# A helical minibinder against a Lysinibacillus methylamine utilization protein

The starting design was an 82-residue minibinder that laid its first helix across a methylamine utilization protein from Lysinibacillus, possibly a single domain of it.

Target sequence: MSIKSLKQMFMNHRDIREEMDILKIGYVFPLSLKNYELSRKTVVCFASLYCKICIDLLPGLSGFNQDFVLITDGSELDNEEIIKEFEFSFPVMSLNYDSFHDLVATTPSLILIDANGIIQKIKEIDEIGEVISFVEESR

Starting binder: QRLSRSERERRRIGLKIELLERRIERLDGEGRREIQKMFDEVVALFEEREDRGDPDSEEEYDRIHQQLLELRRMVREAREAQ

Here is the predicted structure of the unmutated complex.
């Protein structure tokens, strides 16, 4: 009996080693949002279109407008459909699935960034009331 | 948690069903009954596939996707007629 069982376990466990620990308070937000003319504090919401909680959140976002951005792991066409269905007045950004999930481990998540693009708050949420509270507290 | 390609496709179909259901609920007119019937048939096909376990048949997902595209077109036309 060889001792290679531990090495086999570690190699199988460690085959995926591109860790991206990018979203932390005090760090620069890593995505370019300048096409959305962000001149003030902005709430960024990460919502996966493969996540039931995230999908159930979408109708509640209709009341937000300026200083809010939604980022999804859907296609541009998926995002256009969502914008039309819920009549969103804020930008909705598309990331491919892997890029999205390299940035956020838990969705839905909220991030507050300041006018300089620096992350001020991060919160994992489960329902629309938490988004409303986060936005109100961030004014 | 990373999803396989087939699980992502399954959940994408689920999203399209939910969005379409919301649009159908807002229809007001004579076309709604037929559209609701066709929608219920697509949902039944999707649920029947899910009940059989995990057959990752691309043909079944393609058929469901095509039926959803046709329904989306019908709902759009019905809404414009209102």
């Amino acid at each position: 009996m060889s001792i290679k069982s531990l090495k086999q376990m570690f190699m199988n466990h460690r085959d995926i080693r591109e860790e991206m620990d990018i979203l932390k308070i005090g760090y620069v937000f890593p995505l370019s949002l300048k096409n959305y003319e962000l001149s003030r504090k902005t709430v960024v919401c990460f919502a996966s279109l493969y996540c039931k909680i995230c999908i159930d959140l979408l109708p509640g976002l209709s009341g937000f407008n300026q200083d809010f951005v939604l980022i999804t792991d859907g296609s541009e066409l998926d995002n256009e459909e969502i914008i039309k269905e819920f009549e969103f007045s804020f930008p909705v950004m598309s990331l491919n699935y892997d890029s999205f999930h390299d940035l956020v481990a838990t969705t839905p998540s909220l991030i507050l960034i300041d006018a300089n693009g620096i992350i001020q708050k991060i919160k994992e949420i489960d329902e629309i009331g938490e988004v409303i509270s986060f936005v109100e507290e961030s004014r | 948690q990373r999803l396989s390609r087939s699980e992502r496709e399954r959940r994408r179909i689920g999203l399209k069903i939910e969005l379409l259901e919301r649009r159908i609920e807002r229809l007001d007119g004579e076309g709604r009954r037929e559209i609701q019937k066709m929608f219920d048939e697509v949902v039944a096909l999707f649920e029947e596939r899910e009940d059989r376990g995990d057959p990752d048949s691309e043909e079944e997902y393609d058929r469901i996707h095509q039926q959803l595209l046709e329904l989306r077109r019908m709902v759009r036309e019905a809404r414009e007629a209102q």

Binding was never measured; every structure and effect described here came from computational prediction.

The binder's N-terminal loop sat beside target Y97, D98, H101 and D102. Helix 1 ran past target Y50 and set binder L15 and L19 against a hydrophobic surface formed by L49, I55 and F86. Alongside, binder R12, K16, R26 and R72 made salt bridges with an acidic strip of the target: D78, E81 and E85. Each variant was compared with its parent, the best design up to that point.

## The N-terminal loop and the face of helix 1

After R2Y, the binder was predicted to bind more loosely. In the parent's loop, R2 lay against target Y97 and H101 and formed salt bridges with D98 and D102. Tyrosine lacks the charge for those bridges, a plausible cause, although the variant could not be placed reliably.

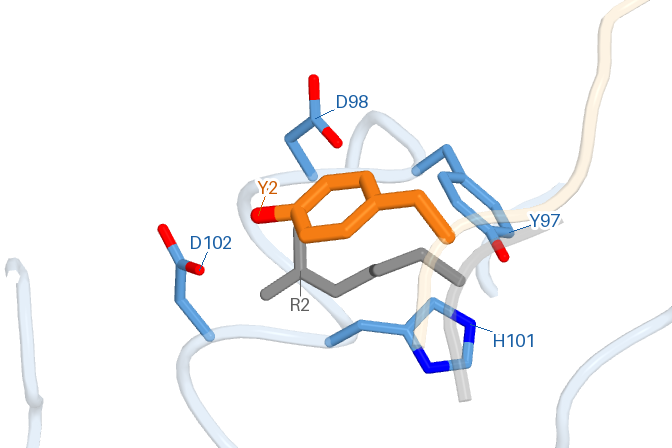
R2Y laid onto the parent's pose, with the old side chain gray, the new one orange, and target Y97, D98, H101 and D102 blue. Dashes in these pictures mark polar contacts in a single prediction; the text follows the consensus of the predictions, so the two can differ.

Per the model, L19N probably lowered affinity sharply. L19, on helix 1, rested against target F86, whereas the asparagine's position was uncertain. A small polar amide is presumably a poor cover for an aromatic ring.

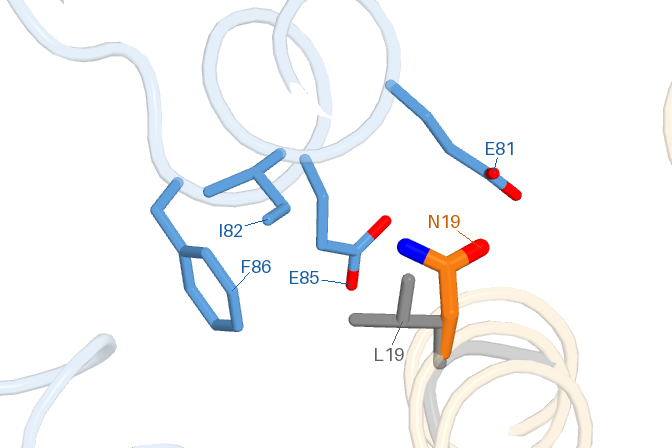
L19N overlaid on the parent's pose, near target E81, I82, E85 and F86.

Following L3I, the modelled complex was about equally stable. Both loop residues touched target Y50 and made a backbone hydrogen bond to Y97, an interaction that needs no particular side chain. Isoleucine also leaned against Y97, without evident benefit, and L3 stayed.

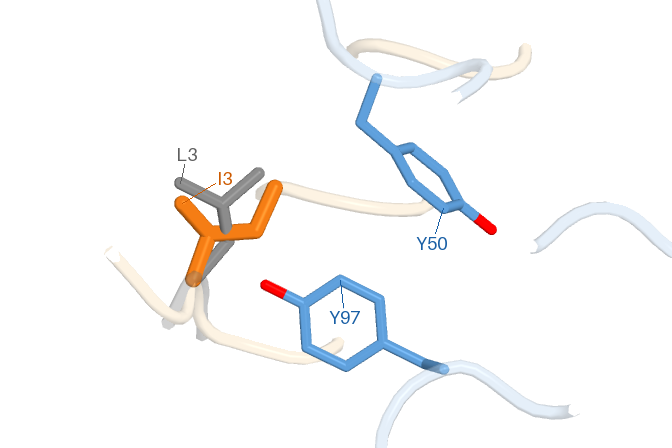
L3I beside target Y50 and Y97.

After K16Q, the binder was expected to bind much as before. K16, on helix 1, had bridged to target D78 and E81, while glutamine only grazed D78. Elsewhere, binder R12 gained contact with target Y50, and L15 traded L49 for Y50 and K52, but binder R2 and R22 lost their packing with Y97 and F86, respectively. Gains and losses may have cancelled, and the substitution was not kept.

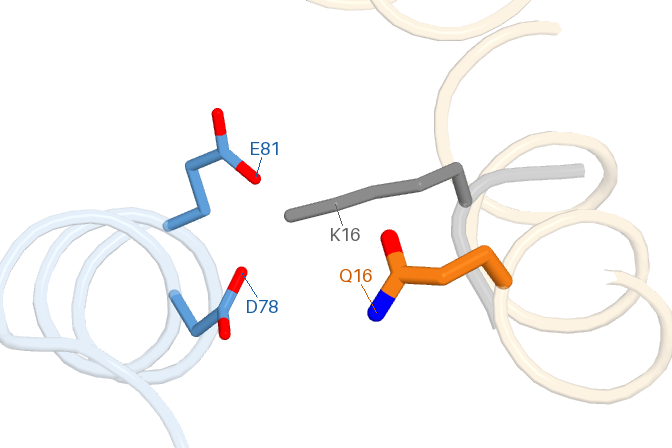
K16Q with target D78 and E81.

Per the model, R2F probably cost a great deal of affinity. No dependable pose emerged, but phenylalanine can neither replace the arginine's salt bridges to target D98 and D102 nor offer them a hydroxyl. That may be why it fared worse than tyrosine.

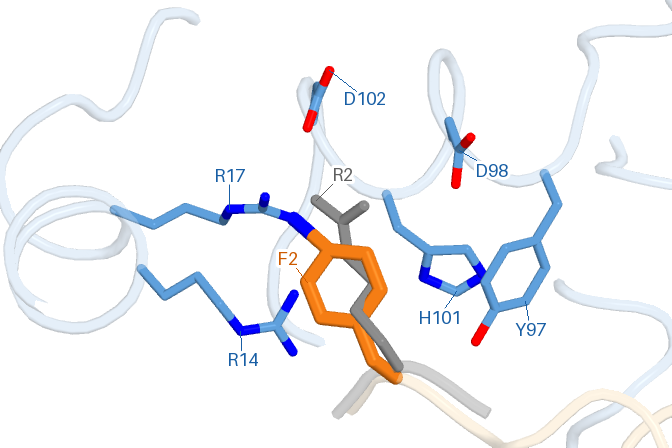
R2F among target R14, R17, Y97, D98, H101 and D102.

Following R8M, the predicted complex was less stable. R8, early in helix 1, lay against target Y50 and Y97; the methionine's contacts were unresolved. Methionine is also long and flexible, so the loss suggests that these rings prefer arginine's flat, cationic end.

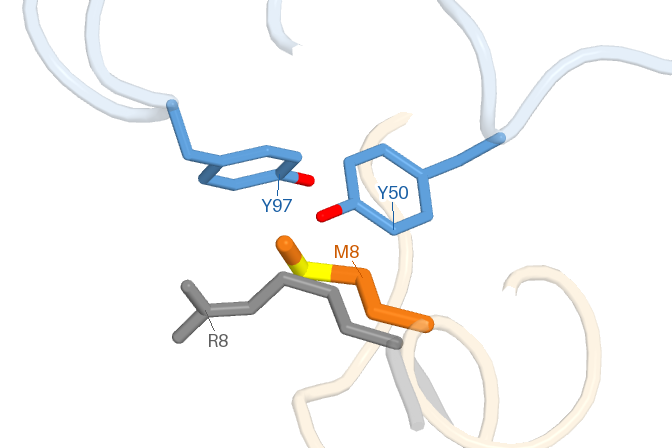
R8M overlaid on the parent's pose, with target Y50 and Y97.

After R2E, computed binding was far looser, with no trustworthy pose. Where arginine had paired with target D98 and D102, glutamate would bring a like charge, presumably turning attraction into repulsion.

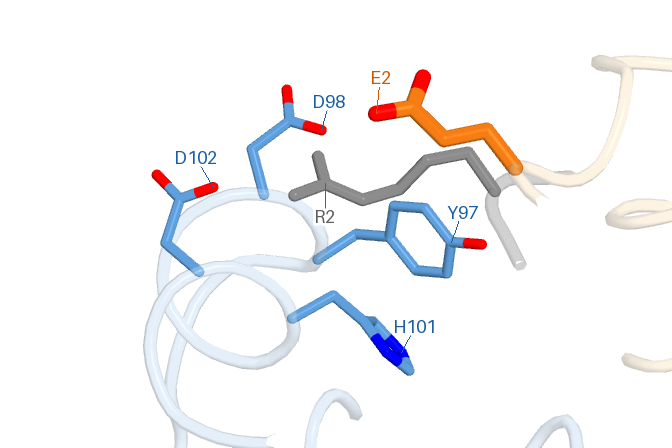
R2E laid onto the parent's pose, with target Y97, D98, H101 and D102.

Per the model, R2K probably lowered affinity. Lysine preserved the charge that R2 offered target D98 and D102, yet the variant's placement was uncertain. Charge alone therefore seemed insufficient: arginine reaches farther, donates hydrogen bonds in more directions, and can lie flat against rings such as target Y97 and H101.

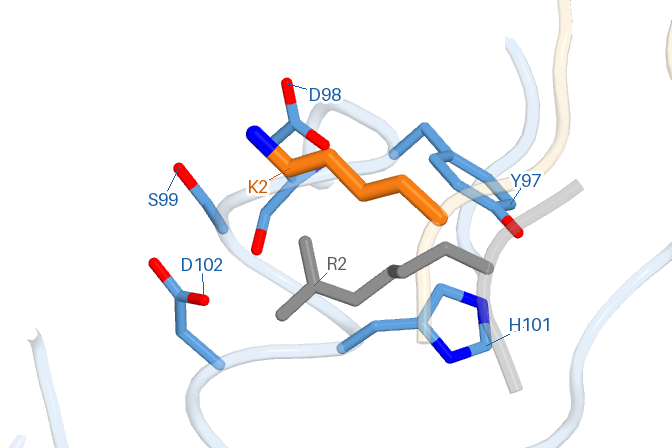
R2K overlaid on the parent's pose, near target Y97, D98, S99, H101 and D102.

Following R11Q, the modelled complex was less stable. R11, on helix 1, both touched target Y50 and hydrogen-bonded to its backbone. Glutamine could not be located reliably, and although it too donates hydrogen bonds, it may be too short to do both jobs.

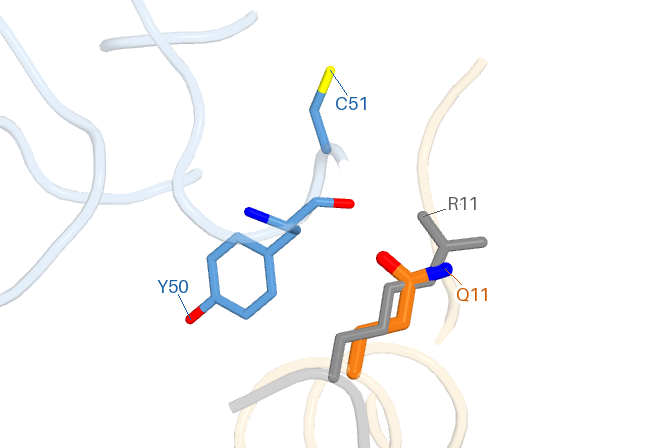
R11Q beside target Y50 and C51.

After R22P, the binder was predicted to hold more loosely. R22 had rested on target F86, and the variant had no clear pose. Proline lacks the backbone NH that a helix uses for hydrogen bonding, so it may have distorted helix 1 as well as removing that contact.

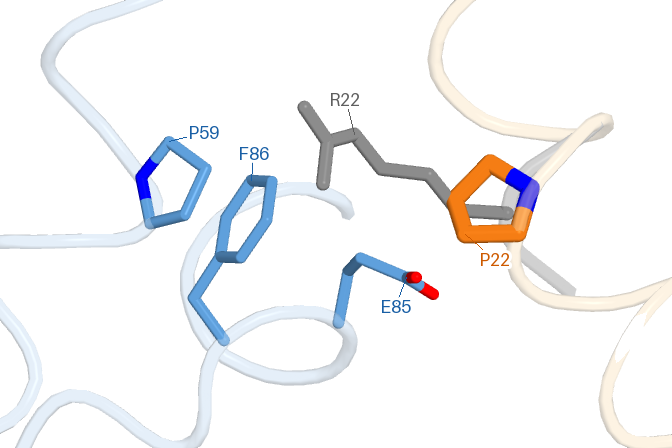
R22P laid onto the parent's pose, with target P59, E85 and F86.

## The charged flanks of helix 1

Per the model, E18V probably boosted affinity. E18 had formed a salt bridge with target K52 but also sat near the negatively charged D56. Valine instead made a nonpolar contact with target I55. Elsewhere, binder R22 gained a hydrogen bond to the backbone of E85 and binder R23 a salt bridge to E81, while K16 lost its bridge to D78. Relief of repulsion and the new contacts plausibly outweighed the lost bridges, and this variant became the parent.

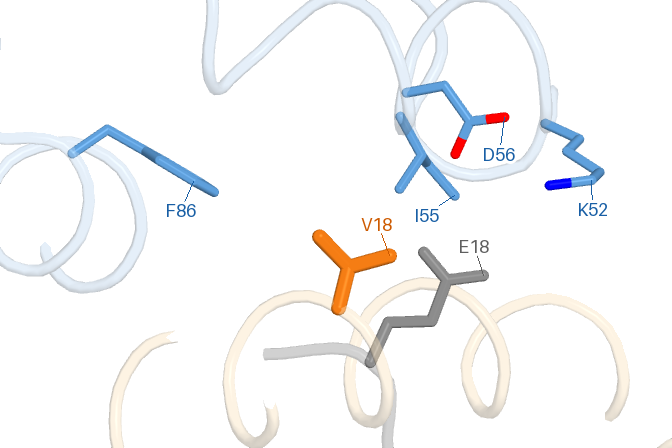
E18V with target K52, I55, D56 and F86.

Following R23L, the predicted complex was much less stable. In the new parent, R23 bridged to target E81 and E85 and also lay along E85. Leucine's position was unresolved, but a nonpolar side chain would presumably leave those acids without an important partner.

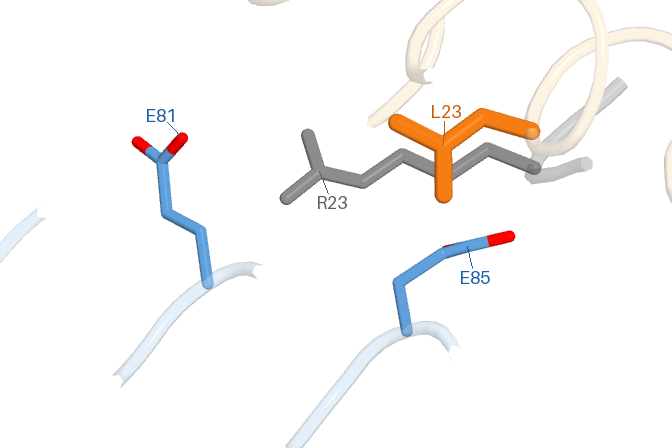
R23L beside target E81 and E85.

After K16Q, now on the parent carrying V18, the binder was expected to bind more loosely. Neither lysine nor glutamine held a lasting target contact, so local interactions did not explain the result, although binder R2 lost a hydrogen bond to the backbone of target H101. The same substitution had been neutral earlier, a reminder that effects can depend on the parent.

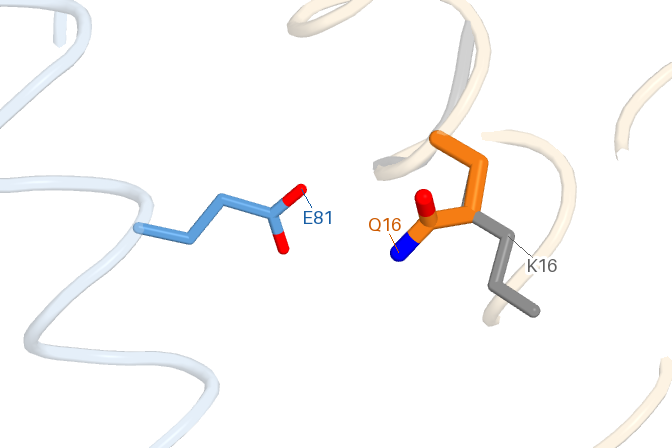
K16Q near target E81.

Per the model, R12W probably reduced affinity. Both side chains lay against target Y50, but the salt bridge to D78 became a hydrogen bond. Binder K16 regained its own bridge to D78, apparently without making up the difference. The aspartate may be better served by a charged partner at position 12.

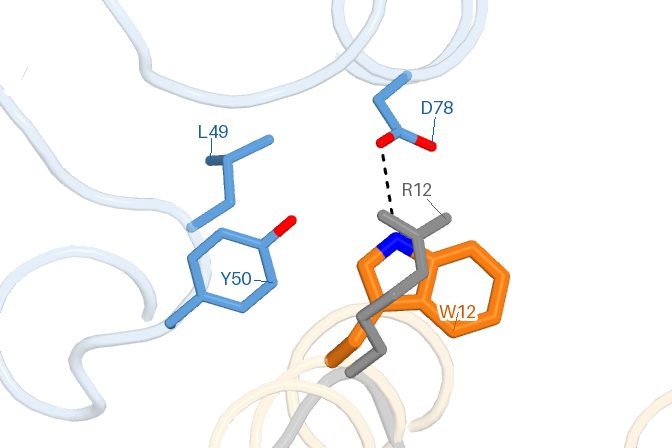
R12W with target L49, Y50 and D78.

## Around the target's aromatic residues

Following R8Y, the computed complex was far less stable. The arginine's contacts with target Y50 and Y97 gave way to an uncertain pose. Taken with methionine, this suggested that neither a nonpolar chain nor another ring replaces a cation beside these tyrosines.

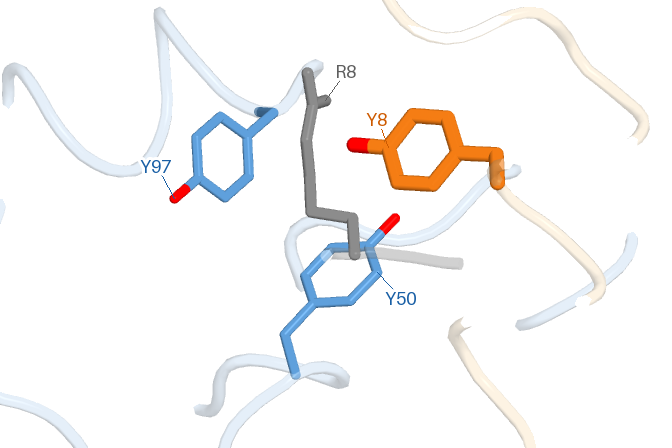
R8Y overlaid on the parent's pose, beside target Y50 and Y97.

After R2Q, predicted binding was much looser. In this parent, R2 hydrogen-bonded to the backbone of target H101, besides touching Y97 and H101 and pairing with D98 and D102. Glutamine, which could not be placed with confidence, probably lacked both the reach and the charge.

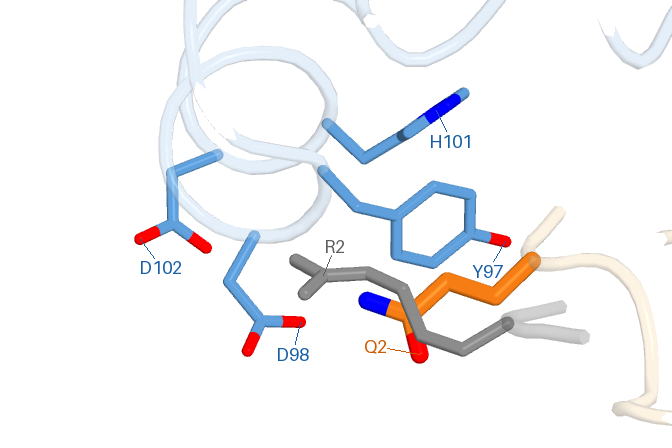
R2Q laid onto the parent's pose, with target Y97, D98, H101 and D102.

Per the model, L19V probably lowered affinity greatly. L19 now nestled against target E81, E85 and F86, and the variant gave no reliable pose. Valine is hydrophobic but shorter and less suited to a helix. Together with asparagine, it implied that the site needs leucine's shape as well as its nonpolar character.

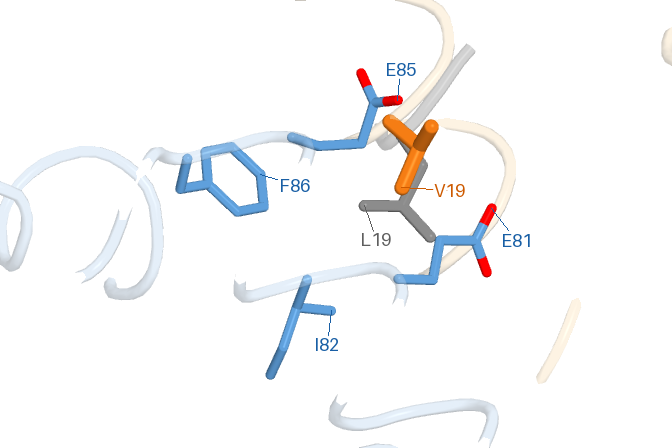
L19V among target E81, I82, E85 and F86.

## Helix 2 and the edge of the interface

Following R52A, on the binder's helix 2, the modelled complex was more stable. Neither arginine nor alanine made persistent contact with the target, so the contacts offered no explanation. Alanine's preference for helices may have helped the binder's own fold. The substitution was carried forward alongside E18V.

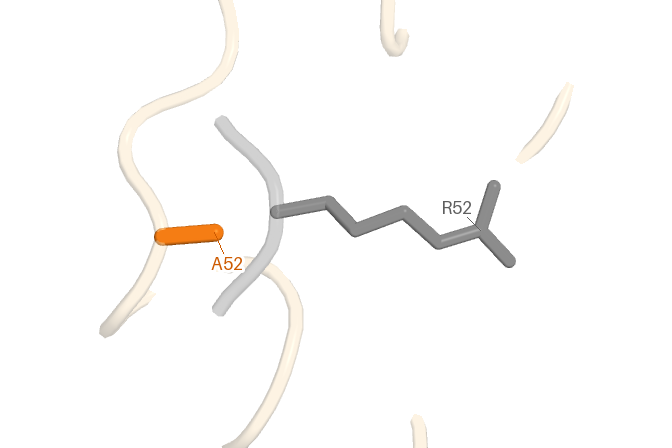
R52A on the binder, with no target residue close enough to draw.

After G14Y, the binder was predicted to bind more tightly. Glycine, on helix 1, had only brushed target I55. Tyrosine spread across K52, I55 and D56 and hydrogen-bonded to D56, while binder L15 lost contact with target I82 and V18 with F86. Filling the vacant space with a polar-tipped ring apparently outweighed those losses, and replacing glycine may also have steadied the helix. This substitution was kept.

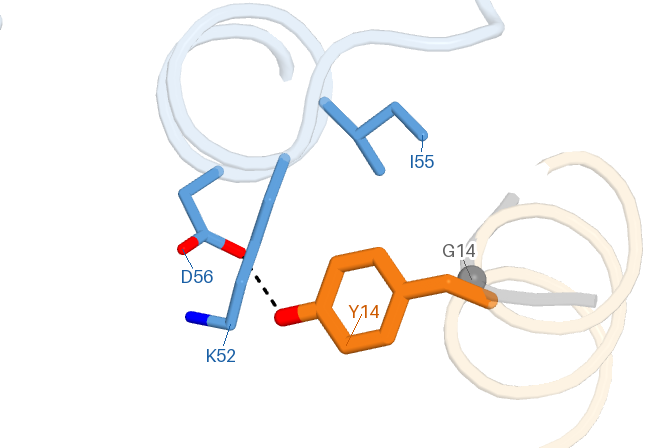
G14Y with target K52, I55 and D56.

## The interface as a whole

The best design combined E18V, R52A and G14Y. It was predicted to bind far better than the starting design, and its interface was modelled with confidence.

Final binder: QRLSRSERERRRIYLKIVLLERRIERLDGEGRREIQKMFDEVVALFEEREDAGDPDSEEEYDRIHQQLLELRRMVREAREAQ

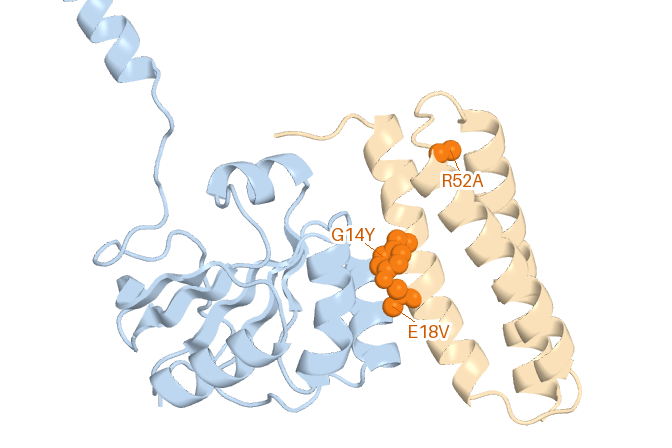
The final complex, with the target pale blue, the binder pale orange, and the side chains changed by G14Y, E18V and R52A as orange spheres.

The predictions favored arginine at binder positions 2, 8 and 11, facing target Y50, Y97 and the nearby aspartates; at position 2, even lysine fell short. They also favored arginine at 12 and 23, along the acidic strip of target D78, E81 and E85. Binder R26 and R72 bridged to that strip too, but were never varied.

In the middle of helix 1, the preferred pattern was leucine at 19 against target F86, a small nonpolar residue at 18 against I55, and tyrosine at 14 reaching D56, with the untested L15 beside them. Away from the target, alanine was preferred to arginine at binder position 52.

The predictions argued against acidic side chains near target D56, D98 or D102, neutral replacements for the arginines tested at the interface, polar or shorter residues at position 19, and proline at position 22 within the binding helix.